The binder, an antibody Fv, covers a largely helical surface on a transcriptional regulator from Sphingobium, where a nonpolar patch of leucines and alanines lies among charged side chains.

Target sequence: MTLQDYLSREGLTFTAFAALIGTKYPRTVERYAKGQQIPDRTMMLRIVDKTRSEVMPNDFYGVGHVAPDTSSSVAPSPGNSPATSPLAEETV

Starting design: VH: EVQLVESGGGLVQPGGSLRLSCAASGFTFSSYTMTWVRQAPGKGLEWVSVIWIDGETYYADSVKGRFTISRHNSKNTLFLQMNSLRAEDTAVYYCARIGRYNSLDVWGQGTTVTVSS VL: DIQMTQSPSSLSASVGDRVTITCRASQSVENLLNWYQQKPGKAPKLLIFAAKRLETGAPSRFSGSGSGTDFTLTISSLQPEDFATYYCQQVINPDAWTFGQGTKLEIK

A model of the two together, with the target as the first chain:
Amino acid sequence: MTLQDYLSREGLTFTAFAALIGTKYPRTVERYAKGQQIPDRTMMLRIVDKTRSEVMPNDFYGVGHVAPDTSSSVAPSPGNSPATSPLAEETV
Amino acid sequence: EVQLVESGGGLVQPGGSLRLSCAASGFTFSSYTMTWVRQAPGKGLEWVSVIWIDGETYYADSVKGRFTISRHNSKNTLFLQMNSLRAEDTAVYYCARIGRYNSLDVWGQGTTVTVSS
Amino acid sequence: DIQMTQSPSSLSASVGDRVTITCRASQSVENLLNWYQQKPGKAPKLLIFAAKRLETGAPSRFSGSGSGTDFTLTISSLQPEDFATYYCQQVINPDAWTFGQGTKLEIK
């Protein structure tokens, strides 16, 4: 799920989530949630951990108006081999 | 089973130094933020320090500049280096794992530090 | 700094009683408040996180409520093993995770 959807479901403000991931800057969380900034590797790991893998790296790439997978596909699914599986230590 | 075991407590004179260790087992240590909390005799809990998964550290004002938290991820060990010890640092020191909503979801049994002449 | 004040500082109650302990923050901590139980001579144990969410393995007679500055821990039917000191903790300030002073619960 997107970070914005997660925050809404949990009733978390940008300030509260900033505290959870150990940053003093709620504006940074706002930028993550609005797709204005992709979290770096360290912050991505904290987000995945603090959301218990409900927010994953791929969820940040969909927030910036990524078109649906309609341009190349009658059959291929966009989800059939993400490099960002929940068990991958390299996903951030 | 998830376990944390502190060691390195003892009696030390004011101005002395001590290094506490916390051995972790039963979970992926490198994936967790870790913290120290202390409790003076007959008193409440006081947060001391935290180290995040990326190695960033924070300290309570009462220990800043005197204590250093560190971790050795390949050995599943958390440390607290305590320098310039004072009588008011006398306490049981607990290590704890940070869980959901930054709760302290696993605690060690504690190790006792006594700072007295 | 955010001060956490618990009420009462101590109380005595009988088995089967409903017990309420309060925690007040000097400024909003939103829902970033945790409750711990500490029995004499033992390490603290997490009971409640995020103001009202029960930790796995904690007895269902414990519940938390509140948000912002005023929080309550409730024991619906006091058991003999609930003799302990209870602490609230705020975690909204990443520079200072402060605890309340504790509430000592004694069983009559």

All structures here are computed, and every statement about binding comes from a prediction, with nothing measured. Numbering runs sequentially along each chain. Binder residues are marked VH or VL, and unmarked residues belong to the target.

At the start, VH Trp52 lies against Ile21, Gly22 and Arg46, and VH Asp54 and Glu56 form salt bridges with Arg46. VH Tyr101, VH Asn102 and VL Leu32 gather around Leu20, while VL Arg53 pairs with Glu10 and VL Asp95 with Lys24. This is the first working design.

The variant with VH S31A, D54Y and G99Y is predicted to associate far less readily than the working design. VH positions 31 and 99 contribute little contact before or after. In CDR-H2, VH Tyr54 rests on Arg46 but cannot keep the aspartate's salt bridge, a plausible cost. VH Ile53 also leaves Leu45, and VH Asn102 loses its hydrogen bond to the Leu20 backbone.

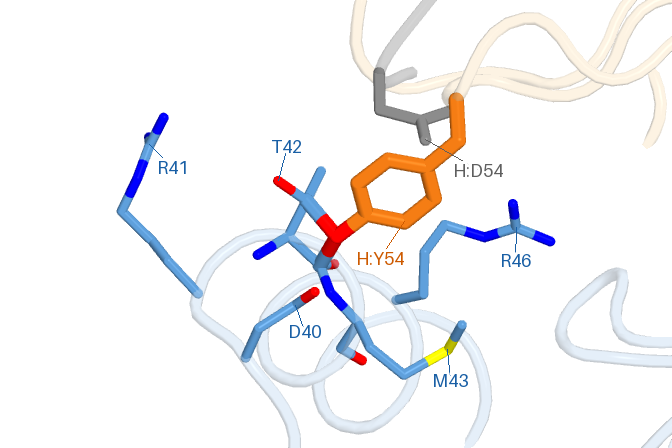
VH D54Y near Thr42 and Arg46, with the old side chain in gray, the new one in orange and target residues in blue. In every panel, a dashed line is a polar contact in that particular model; some don't hold up in repeat predictions, and the text doesn't count them.

For VH I53W, E56D and I98Y, the predicted affinity declines. VH Trp53 keeps Leu45, reaches Arg46 and hydrogen-bonds to Asp49, and VH Asp56 retains the salt bridge to Arg46. VH Tyr98 gives up a marginal contact with Lys50. The pose shifts, perhaps to accommodate the larger rings, but the contacts alone do not explain the decline.

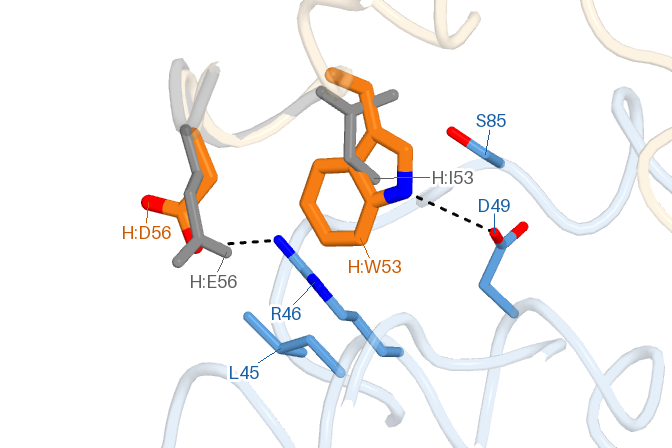
VH I53W and E56D near Leu45, Arg46 and Asp49, with the old binder laid onto the new pose.

Relative to the working design, VH R100I and Y101L with VL I92A weaken the predicted association. In CDR-H3, VH Ile100 stays against Arg52 and removes a close pairing of positive charges. VH Leu101 still covers Leu12 and Leu20, however, without the tyrosine's hydrogen bond to Glu10, and that loss may outweigh the relief. VL Ala92 only grazes Ala19.

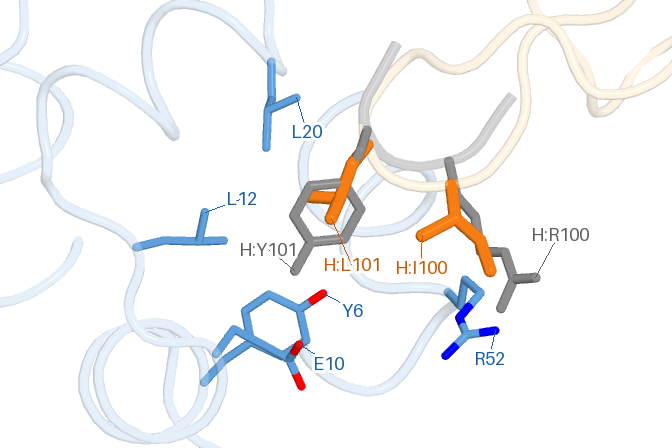
VH Y101L and R100I with Glu10, Leu12, Leu20 and Arg52.

Binding is evaluated for VH D54F and E56S with VL D95E, which are predicted to hurt it. VL Glu95 preserves the salt bridge to Lys24. VH Phe54 lies on Thr42 and Leu45, while VH Ser56 hardly reaches Arg46. That arginine gains a backbone hydrogen bond from VH Ile53 but has no acidic partner left, which probably matters more.

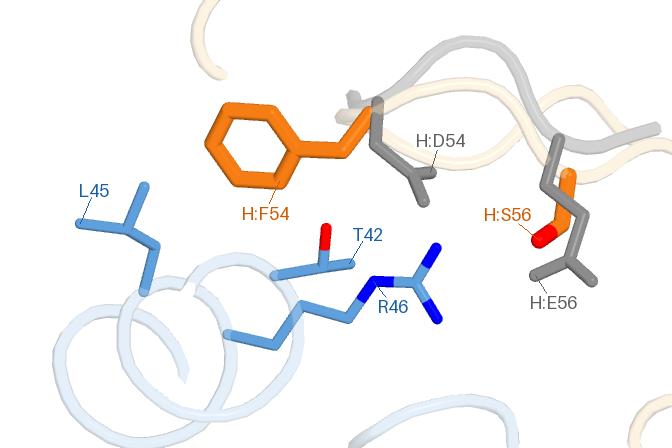
VH D54F and E56S near Thr42, Leu45 and Arg46, with the old binder laid onto the new pose.

With VH W52F, I53L and D54R, the Fv is expected to associate far less readily. No reliable pose emerges, so the new contacts are unknown. The mutations shrink the ring that covered Ile21 and Gly22, reshape the contact with Leu45 and put a positive charge where an acid faced Arg46. Repulsion is a reasonable suspect.

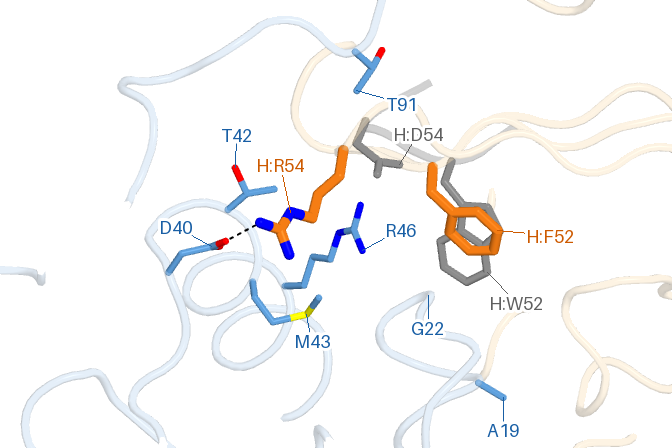
VH W52F and D54R with Gly22, Thr42 and Arg46.

For VH G99N with VL N31R and L32Y, the computed affinity falls steeply. This complex also cannot be placed with confidence. In CDR-L1, VL Leu32 had fitted against Ala16 and Leu20, where a tyrosine may be too large. The other two positions had only brushed Lys50 and Leu12, but their share cannot be separated.

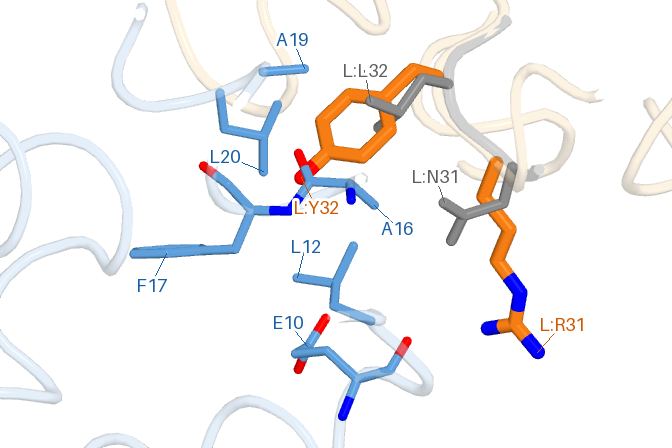
VL L32Y and N31R near Leu12, Ala16 and Leu20, with the variant laid onto the earlier design's pose.

VH D54T and E56S with VL I92L greatly weaken the modelled association. VH Thr54 and Ser56 each hydrogen-bond to Arg46, the threonine contacts Thr42 and Leu45, and VL Leu92 settles on Ala19. Neutral hydroxyls thus reach the arginine, yet they seem a poor substitute for carboxylates that complement its charge.

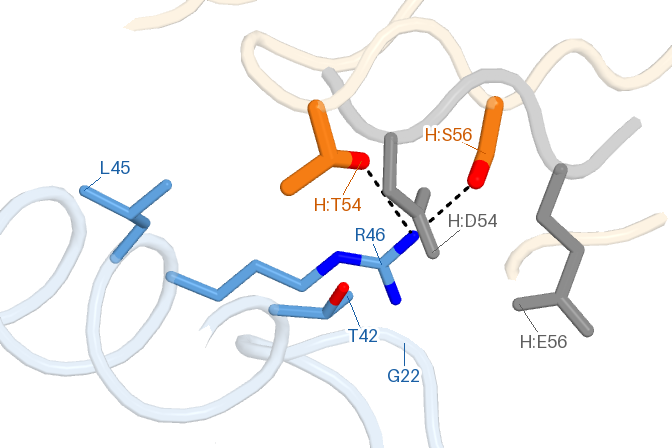
VH D54T and E56S with Thr42, Leu45 and Arg46.

VH D54N with VL E30N and P94V is predicted to hurt binding badly. VH Asn54 is close to aspartate in shape but uncharged, and it makes only glancing contact with Arg46. VL Asn30 loses the glutamate's hydrogen bond to Thr13, and the VH contacts with Leu45 and the Leu20 backbone lapse too. New packing of VL Val94 on Gly22 apparently cannot compensate.

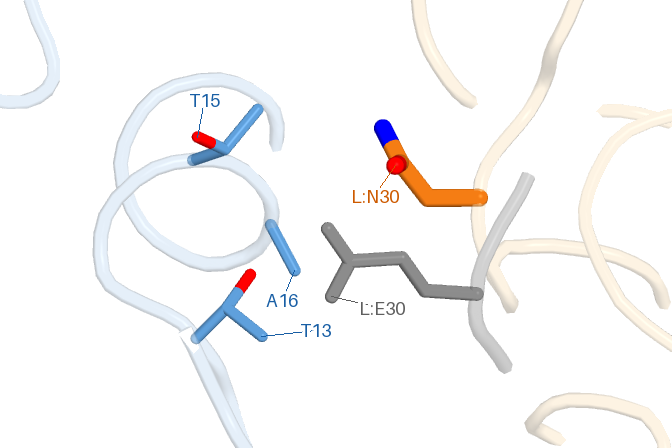
VL E30N beside Thr13, Thr15 and Ala16.

The variant with VH S31Y, Y58L and Y101R is predicted to associate more readily than the working design. VH Arg101 keeps the packing on Leu12 and Leu20, turns the hydrogen bond with Glu10 into a salt bridge and adds a hydrogen bond to Tyr6. Its aliphatic stem and charged tip suit this mixed surface, making it the likeliest contributor, though it is not tested alone. VH Tyr31 just skims Asp49, as the serine did, and VH Leu58 drops a faint contact with Gly22. All three mutations enter the working design.

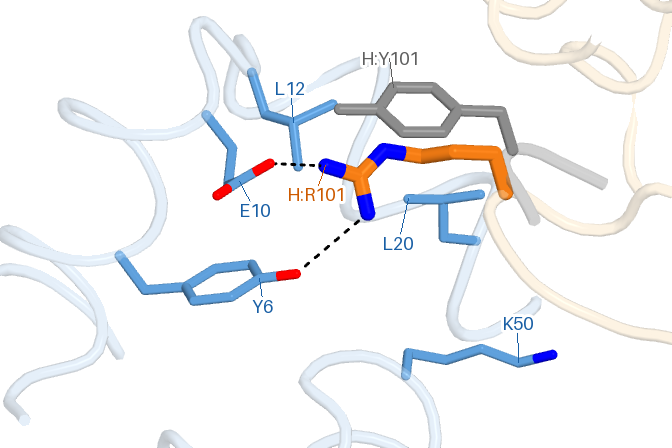
VH Y101R with Tyr6, Glu10, Leu12 and Leu20.

For VH Y31F with VL I92Y and P94L, the predicted affinity drops sharply. VH position 31 stays marginal. In the working design, VL Ile92 rests on Thr15 and Ala19, and VL Pro94 on Gly22. VL Tyr92 keeps only Thr15, which VL Glu30 now leaves, while VL Leu94 spreads across Ala19, Gly22, Thr23 and Lys24. The contacts offer no clear cause, although replacing proline could loosen CDR-L3.

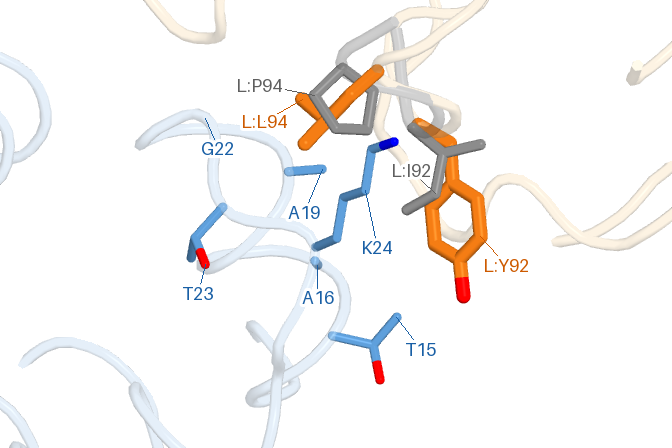
VL P94L and I92Y with Thr15, Ala19, Gly22 and Lys24.

Relative to the working design, VH Y31F and R101S with VL N31Y greatly weaken the predicted association. VH Ser101 is too short to reach Tyr6, Glu10 or Leu12 and scarcely meets Leu20. VL Tyr31 finds no stable contact, and VL Arg53 loses its salt bridge to Glu10. Leaving that glutamate and the leucine patch unattended probably accounts for much of the loss.

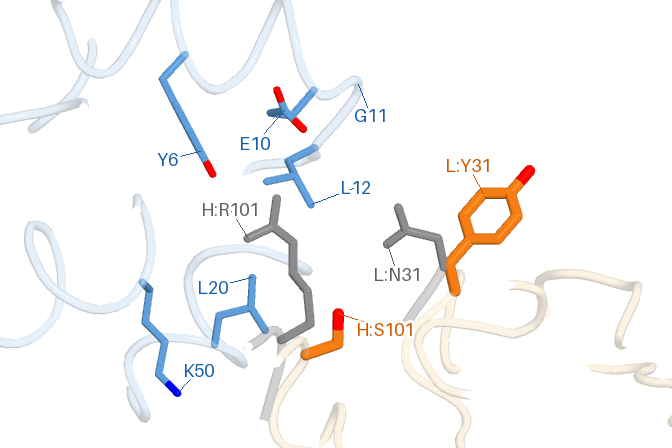
VH R101S and VL N31Y near Glu10, Leu12 and Leu20.

Binding is evaluated for VH R100Y and R101Y with VL I92L, which are predicted neither to help nor to hurt appreciably. VH Tyr100 removes the like charge beside Arg52, lies against Thr51 and Arg52, and takes over the hydrogen bond to Tyr6. VH Tyr101 keeps Leu12 and a hydrogen bond to Glu10, but gives up the salt bridge and Leu20. The pose shifts, VL Leu92 sits only loosely at the helix, and VL Pro94 leaves Gly22. Gains and losses may cancel, and the working design is unchanged.

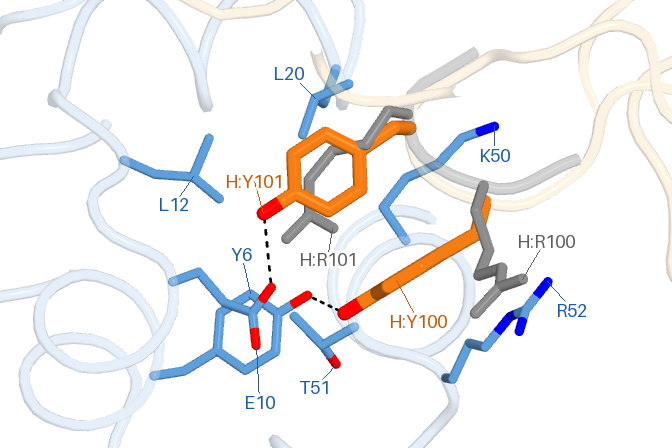
VH R101Y and R100Y with Tyr6, Glu10, Thr51 and Arg52.

With VH R100Y and N102F and VL I92V, the Fv is expected to associate far less readily. The prediction yields no dependable pose. VH Tyr100 was accommodated in the previous variant, so suspicion falls mainly on VH Phe102. The asparagine had hydrogen-bonded to Lys50 and the Leu20 backbone, which a bulky nonpolar ring cannot do.

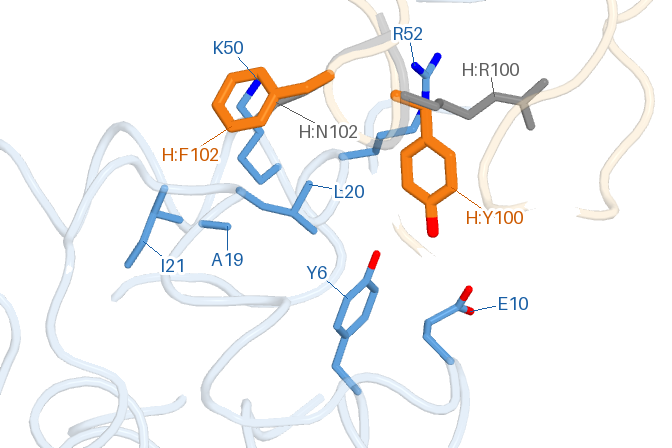
VH R100Y and N102F near Leu20, Lys50 and Arg52, with the variant laid onto the earlier design's pose.

For VH R101I with VL E30D and N31R, the computed affinity declines steeply. VH Ile101 covers Leu12 and Leu20 but offers nothing polar to Tyr6 or Glu10, echoing the earlier leucine at this position. In a shifted pose, VL Asp30 keeps the hydrogen bond to Thr13 and VL Arg31 forms one to the Gly11 backbone. These do not appear to make up for the loss.

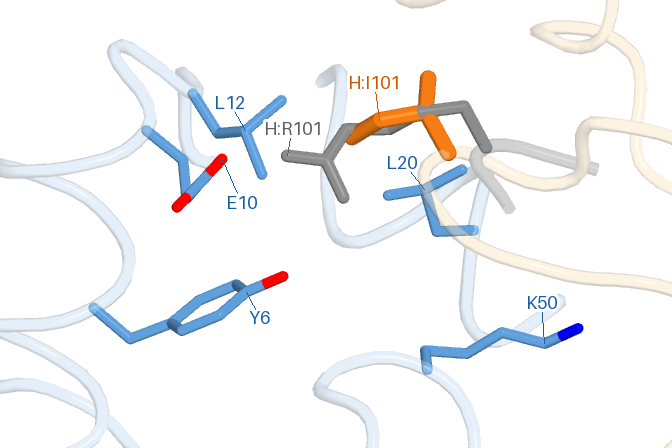
VH R101I with Tyr6, Glu10, Leu12 and Leu20.

VH R100Y and R101Y with VL N31K strengthen the predicted association relative to the working design. The tyrosines behave as before, with VH Tyr100 engaging Tyr6, Thr51 and Arg52, and VH Tyr101 engaging Glu10 and Leu12. Where the asparagine barely reached Leu12, VL Lys31 lies along it and hydrogen-bonds to the Glu10 backbone. VH Trp52 also gains contact with Lys50. The earlier variant with this tyrosine pair only broke even, so the difference may come from adding VL Lys31, keeping VL Ile92, or both. All three mutations are carried forward.

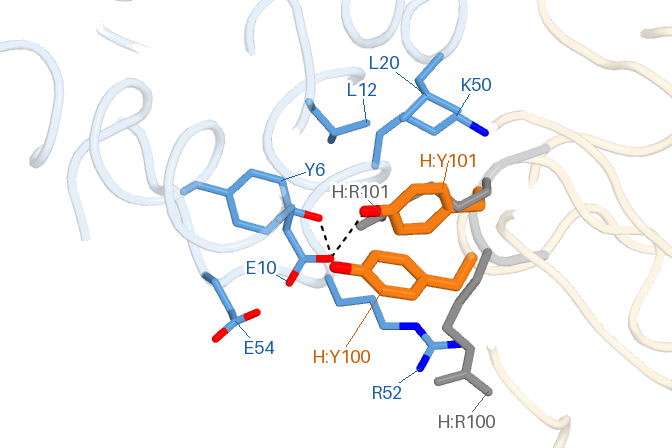
VH R101Y and R100Y with Tyr6, Glu10, Leu12 and Arg52.

VH Y31F, E56D and Y100Q are predicted to hurt binding. VH Phe31 remains peripheral, and VH Asp56 keeps the salt bridge to Arg46. VH Gln100 hydrogen-bonds to Arg52 but loses Tyr6 and Thr51, suggesting that the ring's breadth and hydroxyl are useful, though the shorter acid may also contribute.

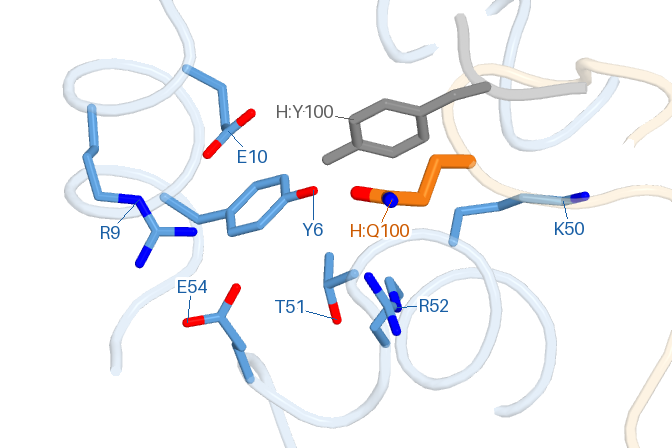
VH Y100Q with Tyr6, Thr51 and Arg52.

The best design overall carries VH S31Y, Y58L and R100Y and VL N31K, with VH position 101 back at its original tyrosine. It is predicted to bind far better than the start, with a confidently modelled interface.

Final design: VH: EVQLVESGGGLVQPGGSLRLSCAASGFTFSYYTMTWVRQAPGKGLEWVSVIWIDGETLYADSVKGRFTISRHNSKNTLFLQMNSLRAEDTAVYYCARIGYYNSLDVWGQGTTVTVSS VL: DIQMTQSPSSLSASVGDRVTITCRASQSVEKLLNWYQQKPGKAPKLLIFAAKRLETGAPSRFSGSGSGTDFTLTISSLQPEDFATYYCQQVINPDAWTFGQGTKLEIK

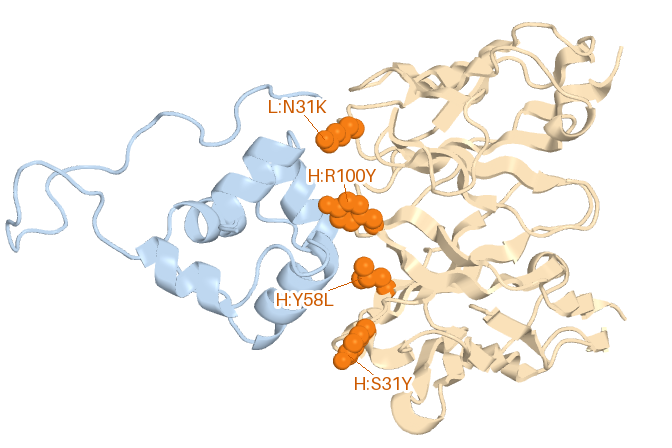
The whole final complex, with the target in pale blue, the binder in pale orange and side chains that differ from the start as orange spheres.

For this target, the predictions favor acids at VH 54 and 56 facing Arg46, beside VH Trp52 and Ile53. At VH 101 they favor a side chain that both covers Leu12 and bonds to Glu10, as tyrosine or arginine does. The best combination has tyrosine at VH 100 spanning Tyr6, Thr51 and Arg52, and lysine at VL 31 reaching the Glu10 backbone. It retains the small polar VH Asn102 at Leu20 and Lys50, aliphatic VL Leu32 and Ile92 against the Ala16 to Leu20 stretch, and VL Glu30, Arg53 and Asp95 opposite Thr13, Glu10 and Lys24.

The predictions disfavor neutral or positive residues at VH 54, short or purely nonpolar ones at VH 101, and aromatic rings at VH 102, VL 32 or VL 92. Because mutations always come in groups, these preferences are inferences, firmest where they recur at VH 54 and 101.